Target, aspartate 1-decarboxylase: MILNMLKGKIHRATVTQADLNYMGSITIDKTLIDAAGILENEKVQIVDNNNGARLETYVIPGKRDSGIICLNGAAARLVQPGDEIIIIAYAQIIESEAKTYKPKVVFVNDDNTIKEITNYEFNE

Starting nanobody: QVQLQESGGGLVQPGGSLRLSCAASGFTFSDYNMSWVRQAPGEGREWVSYIIRSGRFTYYADSVKGRFTIARDNVKNTLYLLMDSLKSDDTAVYYCARGRKGGRGVRKLEYFDVWGQGTQVTVSS

Co-folded model of the target and the binder:
């Protein structure tokens, strides 16, 4: 059985910009996506805690340590600057390996700097 | 004792400029996100602008974007609002407000736990 498992997450990030005039994507500070194990062009799910919107888009790396999180194109119609969001990446993992798989969960401060990185299966 | 005191309001002609100040005391100013909120006669409170504790990111209501600038000085414990291109619709009492620790509600008034007494801004020809 192949399971869809949490691969990486950026938790409680703040949207810094929303730009209708760009191609559809999410631009994310490269330091954050590297910490979460998320790649350029990877599909992510976005959950907006302020309005309940859920959407999928792909990732464009932003400048390292800029704190940028910008929703581009049609995604910008669903969010506003200042909204709190969760950025989620999933992976398809075979069940036998899923039991030991360790996701990367990045907790951020209100300026989108890294507060903490954890793993859900870190207990031994 | 935790206090916020606004100043710099007054009467100004349409198209004019004003700078509001908010002096903070009784708490560690640099630990808190800060906001400006206004209330026009006969209306509810309207969120205007927000600045995170470091000053790195600022946010504005659509009605004031491009005209107002929020800033903070964490050494002097002071919050500012520079208002340019003022319109009659900007006439209101302007309040300085402190965000709760851990709160992320940029536009949610219930997340502000300390408020100043307000300063009147009147835009009139």
């Amino acid at each position: 059985m192949i399971l869809n498992m949490l691969k990486g997450k950026i938790h409680r990030a703040t949207v810094t910009q929303a730009d209708l005039n760009y191609m559809g994507s999410i631009t994310i500070d490269k330091t954050l996506i590297d910490a979460a194990g998320i790649l350029e062009n990877e599909k992510v799910q976005i959950v907006d805690n302020n309005n309940g919107a859920r959407l999928e888009t792909y990732v464009i790396p932003g400048k390292r340590d800029s704190g940028i999180i910008c929703l581009n194109g049609a995604a910008a119609r669903l969010v506003q600057p200042g909204d709190e969001i969760i950025i989620i990446a999933y992976a398809q993992i075979i069940e036998s390996e899923a039991k030991t798989y360790k996701p990367k969960v990045v907790f951020v401060n209100d300026d989108n700097t890294i507060k903490e990185i954890t793993n859900y299966e870190f207990n031994e | 004792q935790v206090q916020l005191q606004e100043s710099g309001g007054g009467l100004v002609q349409p198209g004019g400029s004003l700078r509001l100040s908010c002096a903070a005391s009784g708490f560690t100013f640099s630990d808190y996100n800060m906001s400006w909120v206004r209330q026009a006669p006969g209306e509810g409170r309207e969120w205007v602008s927000y600045i995170i504790r470091s000053g790195r990111f600022t946010y504005y209501a659509d009605s004031v974007k491009g005209r107002f600038t929020i800033a903070r000085d964490n050494v002097k414990n002071t919050l500012y609002l520079l208002m340019d291109s003022l319109k009659s619709d900007d006439t209101a009492v302007y309040y300085c407000a402190r965000g709760r620790k851990g709160g992320r509600g940029v536009r949610k008034l219930e997340y502000f736990d300390v408020w100043g007494q307000g300063t009147q801004v009147t835009v009139s020809s």

The site spans strands and loops on the target, including Arg12, Thr14 to Thr16, Asp65 to Ile68, Gln80 to Glu84 and Val108 to Asp111. The nanobody meets it with Asn33 from CDR1, Ile52, Arg53, Arg56, Phe57 and Tyr59 from CDR2, and Arg104, Val106 and Arg107 from CDR3. Numbering is sequential along each chain, not an antibody scheme, and every mutation is in the binder. All structures and binding effects here are predicted by computation, not measured at the bench.

## Step 1: Arg56→Lys

Arg56→Lys outperforms the starting design in silico and becomes the current lead. The arginine hydrogen-bonds to the backbone of target Asp65 and Ser66 and rests against Ser66. Lysine keeps the charge and the hydrogen bonds without that packing, so a slimmer donor appears sufficient for this loop.

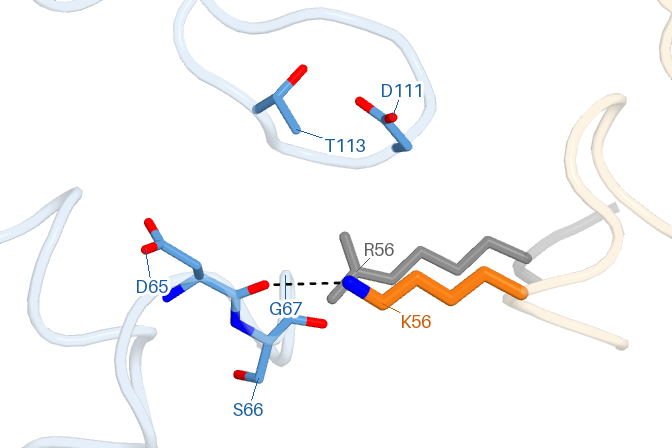
Arg56→Lys near target Asp65 and Ser66, with the old side chain gray, the new one orange and target residues blue. In every panel, a dashed line is a polar contact in that particular model; the text counts only contacts that most of the models share.

## Step 2: Ile52→Leu

Ile52→Leu is predicted to bind better and is carried forward with Lys56. Both isomers sit against target Asp111. Elsewhere, binder Arg104 gains contact with target Asn109, while binder Phe57 loses contact with Asp111. Moving the side chain's branch away from the backbone may let its neighbours settle differently.

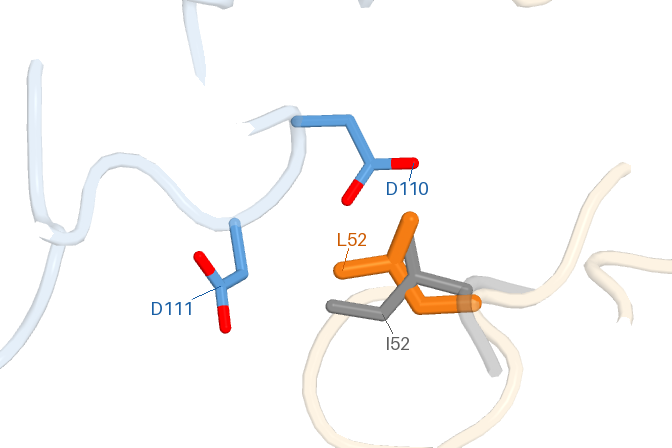
Ile52→Leu beside target Asp110 and Asp111.

## Step 3: Phe57→Tyr and Tyr59→Leu

Together, Phe57→Tyr and Tyr59→Leu underperform the current lead by a wide margin in silico. Tyr57 keeps the phenylalanine's contacts with target Thr16 and Gly67 and adds a hydrogen bond to Gln17. Tyr59 lies across target Thr14, Pro81 and Gly82, whereas Leu59 only grazes Gln17. The binder also docks differently, and this step cannot apportion the loss between the mutations.

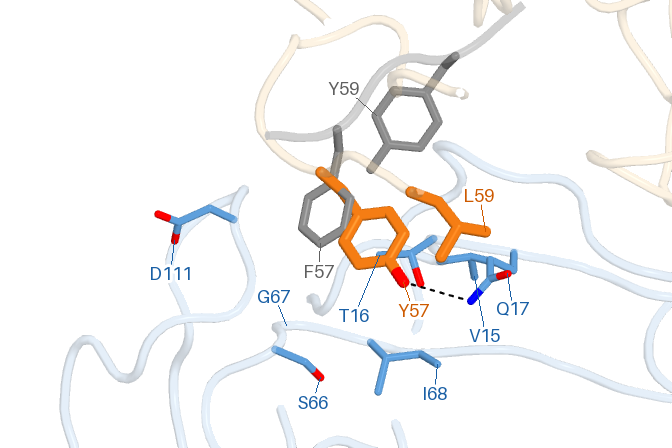
Phe57→Tyr and Tyr59→Leu with target Thr16, Gln17 and Gly67.

## Step 4: Asn33→Tyr and Arg53→Lys

Predicted binding is far worse with Asn33→Tyr and Arg53→Lys. In the current lead, target Asp110 takes a hydrogen bond from Asn33 and a salt bridge from Arg53. Tyr33 makes no lasting contact, and Lys53 replaces the bridge with packing and a backbone hydrogen bond. Binder Arg107 also loses its salt bridge to target Asp83. New contacts from binder Leu52, Phe57 and Tyr59 apparently cannot make up for the lost polar pairing.

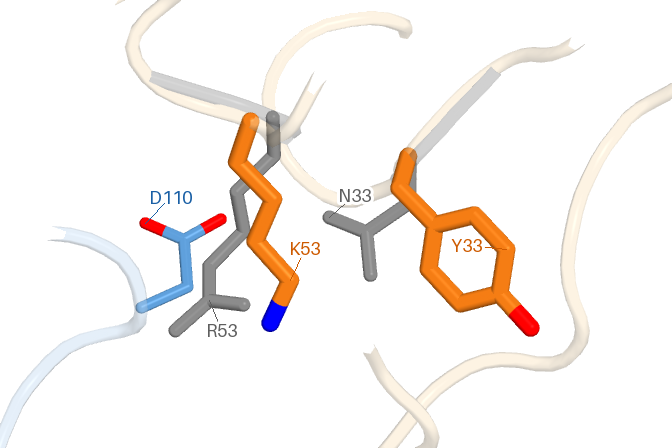
Asn33→Tyr and Arg53→Lys around target Asp110, with the old binder overlaid on the new pose.

## Step 5: Tyr59→Arg and Lys108→Gln

The pair Tyr59→Arg and Lys108→Gln greatly underperforms in silico. The binder adopts another orientation, with Arg59 against target Gln17, away from the tyrosine's Thr14, Pro81 and Gly82 patch. In CDR3, Gln108 loses the lysine's faint contact with target Asn50. Position 59 gives up more, which makes it the likelier cause.

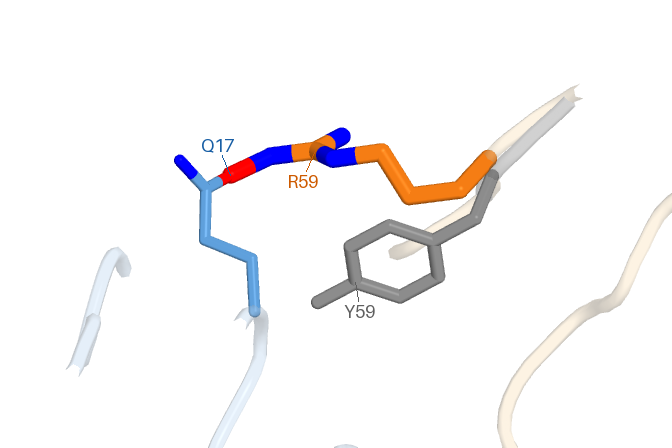
Tyr59→Arg next to target Gln17, with the old binder overlaid on the new pose.

## Step 6: Phe57→Ser

Phe57→Ser is predicted to bind much worse. The phenyl ring covers target Thr16 and Gly67, where glycine's lack of a side chain allows a close approach. Serine is probably too small to do the same, although the variant cannot be placed reliably enough to read its contacts.

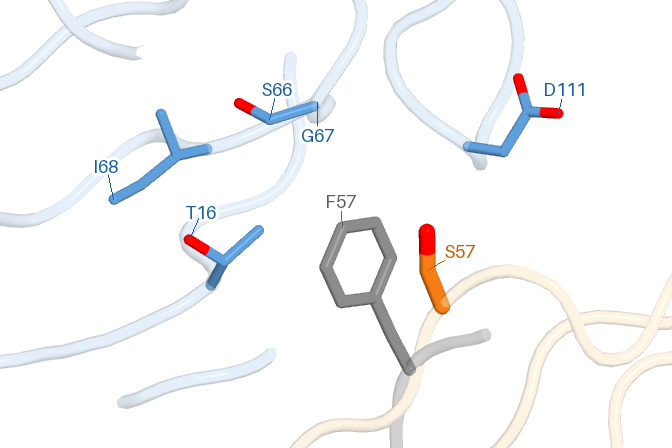
Phe57→Ser near target Thr16, Ser66 and Gly67.

## Step 7: Arg104→Phe

With Arg104→Phe, the design underperforms sharply in silico. This CDR3 arginine hydrogen-bonds to the backbone of target Arg12 and Val108 and lies against Arg12 and Asn109. Phenylalanine removes a positive charge close to Arg12, but its ring cannot donate those bonds, which plausibly matter more. No dependable binding mode emerges for the variant.

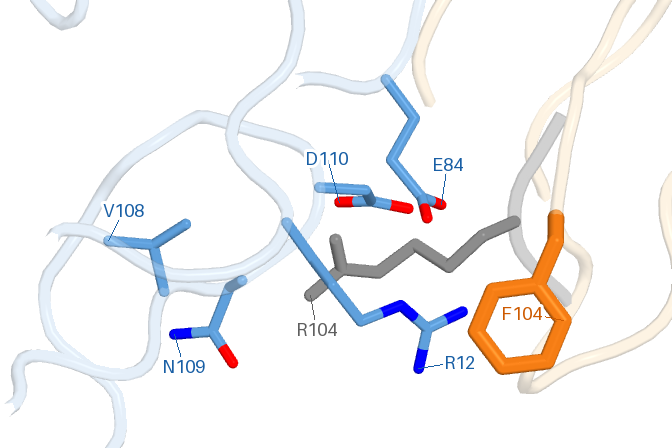
Arg104→Phe overlaid on the earlier design's pose, near target Arg12, Val108 and Asn109.

## Step 8: Arg100→Leu and Lys108→Glu

Combining Arg100→Leu with Lys108→Glu gives far worse predicted binding. In CDR3, Arg100 has no persistent target contact and Lys108 only brushes target Asn50, so direct contacts explain little, and the variant's placement is uncertain. Both mutations make the loop less positive, which might be unfavorable near a site rich in aspartates.

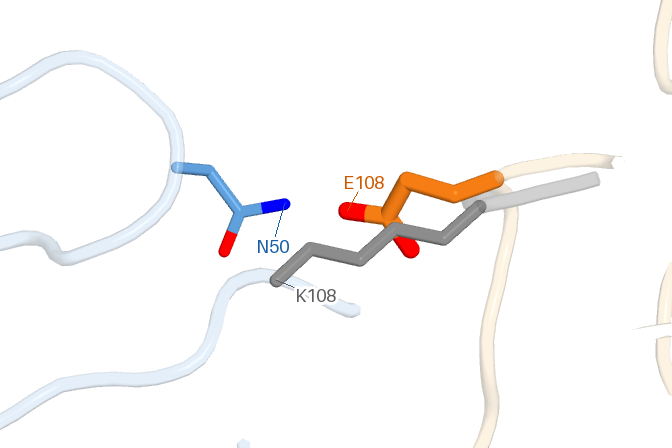
Lys108→Glu overlaid on the earlier design's pose, beside target Asn50.

## Step 9: Tyr59→Arg

On its own, Tyr59→Arg is predicted to bind far worse than the current lead. The ring over target Thr14, Pro81 and Gly82 gives way to a flexible, charged chain, and the complex becomes poorly defined. This mutation is thus enough for a large loss without its partner from step 5.

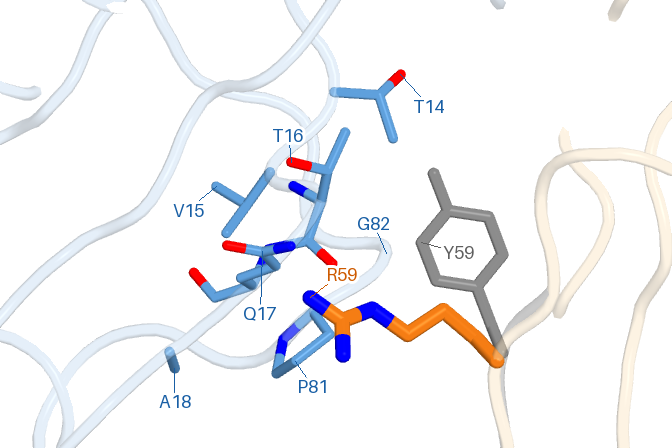
Tyr59→Arg overlaid on the earlier design's pose, near target Thr14, Pro81 and Gly82.

## Step 10: Phe57→Gln

Phe57→Gln heavily underperforms in silico. Glutamine still reaches target Thr16 but no longer covers Gly67, and binder Lys56 loses its hydrogen bond to the target's Ser66 backbone. Binder Arg107 gains one to target Gln80. Taken with the serine result, this suggests that a broad, nonpolar face suits position 57.

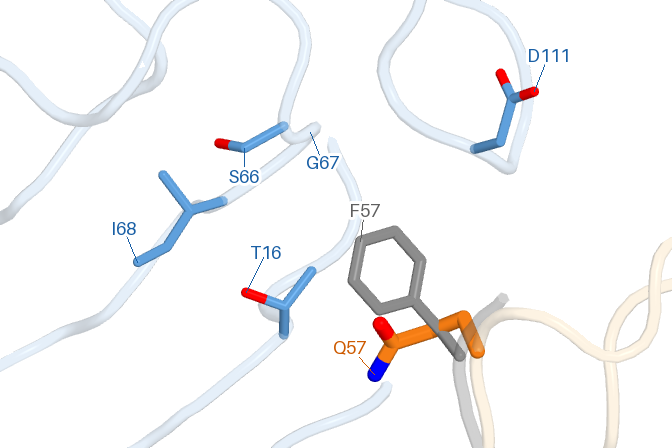
Phe57→Gln with target Thr16, Ser66 and Gly67.

## Step 11: Tyr59→Met

The Tyr59→Met variant is expected to bind much worse. Methionine offers a nonpolar surface to target Thr14, Pro81 and Gly82, yet the binder finds no convincing position. Hydrophobicity alone seems insufficient where the tyrosine provides a flat ring, a shape that often fits well against proline and glycine.

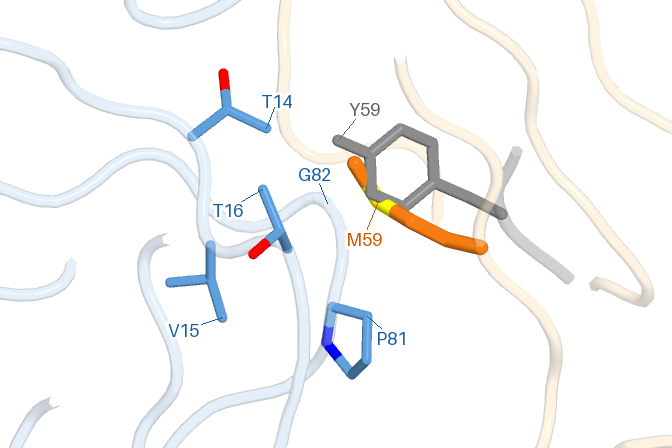
Tyr59→Met beside target Thr14, Pro81 and Gly82.

## Step 12: Arg104→His

Arg104→His underperforms by a large margin in silico. Histidine touches and hydrogen-bonds to target Thr14 and bonds to the Gly82 backbone, in place of the arginine's links to target Arg12 and Val108. Binder Arg53 also loses its salt bridge with target Asp110. The shorter side chain finds partners, but probably lacks the reach for the original ones.

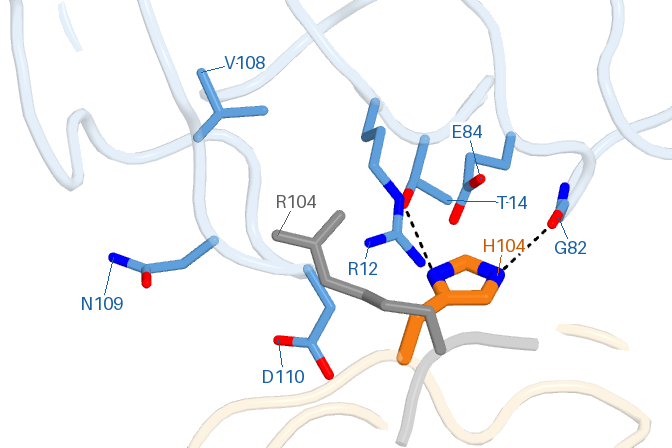
Arg104→His among target Arg12, Thr14, Gly82 and Val108.

## Step 13: Tyr59→Ile and Arg104→Gln

A design carrying Tyr59→Ile and Arg104→Gln is predicted to bind far worse. Neither new residue holds a contact, so both the packing around target Pro81 and the bonds to target Arg12 and Val108 disappear. The binder shifts, and its Lys56 lets go of the target's Ser66 backbone. Either mutation could contribute.

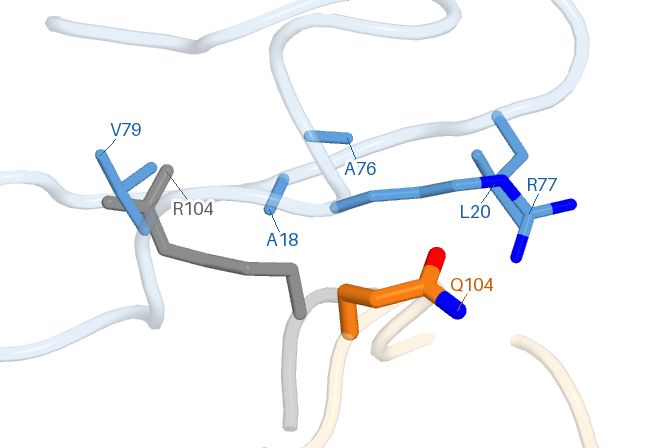
Arg104→Gln near target Ala18, Leu20 and Arg77, with the old binder overlaid on the new pose.

## Step 14: Tyr59→Lys

Tyr59→Lys strongly underperforms the current lead in silico. Lysine has no ring to lay over target Thr14, Pro81 and Gly82, and its own contacts are unclear because the docking is unreliable. Since neutral methionine also fares poorly, losing the tyrosine's shape is a better common explanation than adding charge.

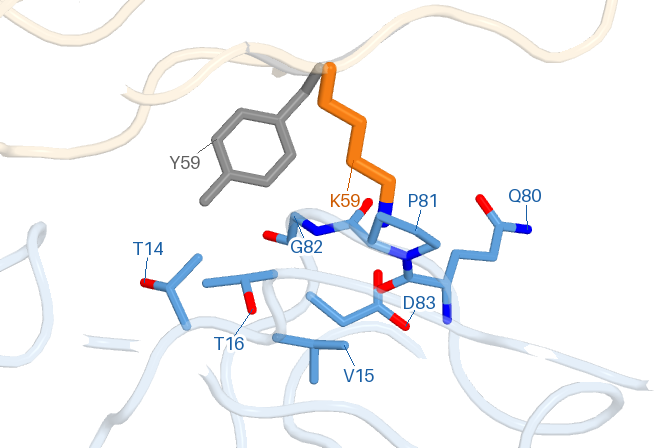
Tyr59→Lys overlaid on the earlier design's pose, near target Thr14, Pro81 and Gly82.

## Step 15: Leu52→Ile and Gly99→Thr

Leu52→Ile with Gly99→Thr is predicted to bind worse. Position 52 stays against target Asp111, and binder Phe57 regains the Asp111 contact it loses in step 2. Position 99, in CDR3, has no stable target contact as either residue. The result fits a preference for leucine at 52, though an effect of threonine on loop shape cannot be excluded.

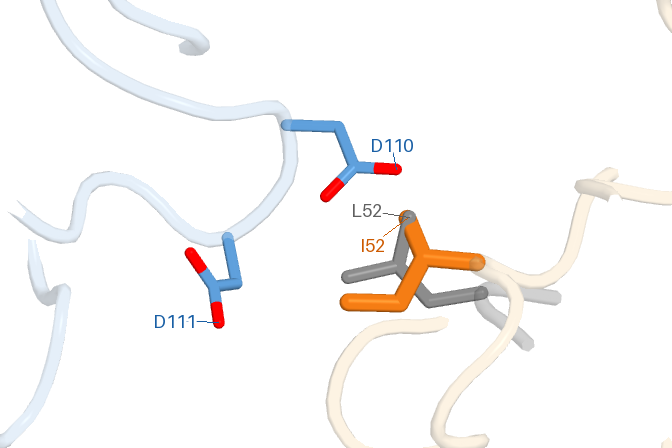
Leu52→Ile beside target Asp110 and Asp111.

## Step 16: Asn33→Ala and Leu52→Asn

In silico, Asn33→Ala plus Leu52→Asn underperforms severely. Alanine cannot make the asparagine's hydrogen bond to target Asp110, and Asn52 only skims target Asp111, where leucine sits closely. Binder Arg104 picks up contact with target Glu84. A looser hold on the aspartate pair probably explains the loss, but neither mutation is tested alone.

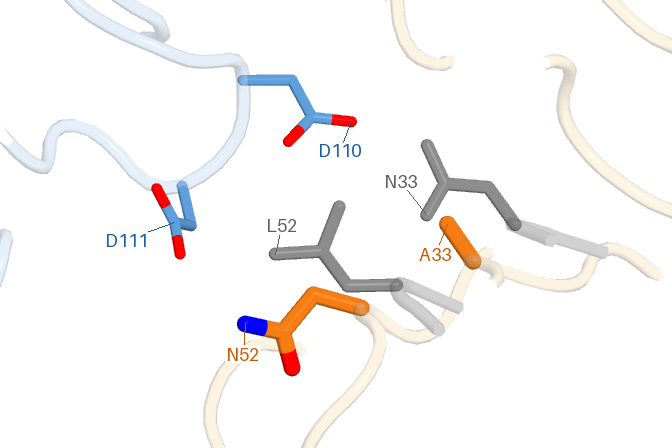
Asn33→Ala and Leu52→Asn around target Asp110 and Asp111.

## Step 17: Glu110→Ser and Phe112→Leu

Glu110→Ser and Phe112→Leu together outperform the current lead in silico, and both are kept. Neither CDR3 position engages the target consistently, before or after. Binder Leu52 gains contact with target Asp110, while binder Arg104 loses contact with target Asn109. The contacts do not clearly explain the gain, which might come from altered loop shape or from less negative charge near an acidic site.

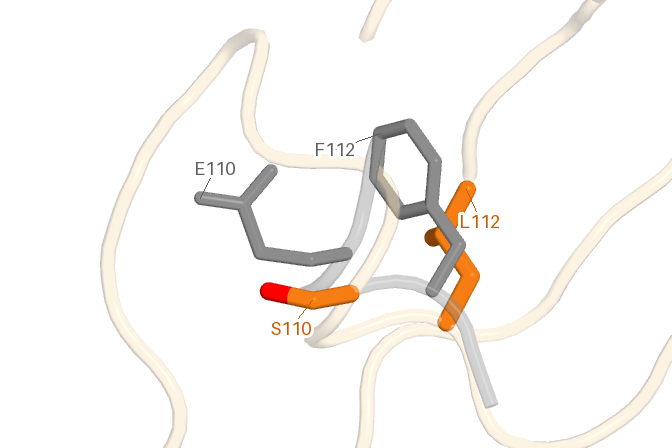
Glu110→Ser and Phe112→Leu, with no target residue close enough to be drawn.

## The final design and what the predictions favor

The best design comes from step 17 and carries Ile52→Leu, Arg56→Lys, Glu110→Ser and Phe112→Leu. It is predicted to bind far better than the starting nanobody.

Final sequence: QVQLQESGGGLVQPGGSLRLSCAASGFTFSDYNMSWVRQAPGEGREWVSYILRSGKFTYYADSVKGRFTIARDNVKNTLYLLMDSLKSDDTAVYYCARGRKGGRGVRKLSYLDVWGQGTQVTVSS

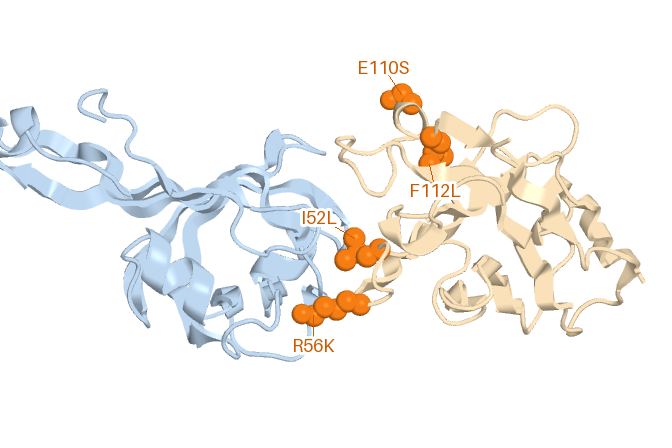
The whole final complex, with the target pale blue, the binder pale orange and side chains that differ from the start as orange spheres.

The predictions favor hydrogen-bond donors and positive charges facing the target's aspartates. Binder Asn33 and Arg53 hold target Asp110, and binder Arg107, never mutated here, bridges to target Asp83. Leucine is preferred at binder position 52, against target Asp110 and Asp111, and lysine at 56, bonded to the target's Ser66 backbone.

They also favor rings in CDR2, with Phe57 over target Thr16 and Gly67 and Tyr59 over target Thr14, Pro81 and Gly82, the last of which binder Val106 also contacts. Binder position 104 does best with arginine, a long donor that reaches the backbone of target Arg12 and Val108 despite the nearby like charge.

The changes to avoid, on these predictions, are non-aromatic residues at 57 or 59, replacements for Arg104, and combinations that loosen the hold on target Asp110 or strip positive charge from CDR3. Ser110 and Leu112 in the binder are favored as a pair, with their separate contributions unknown.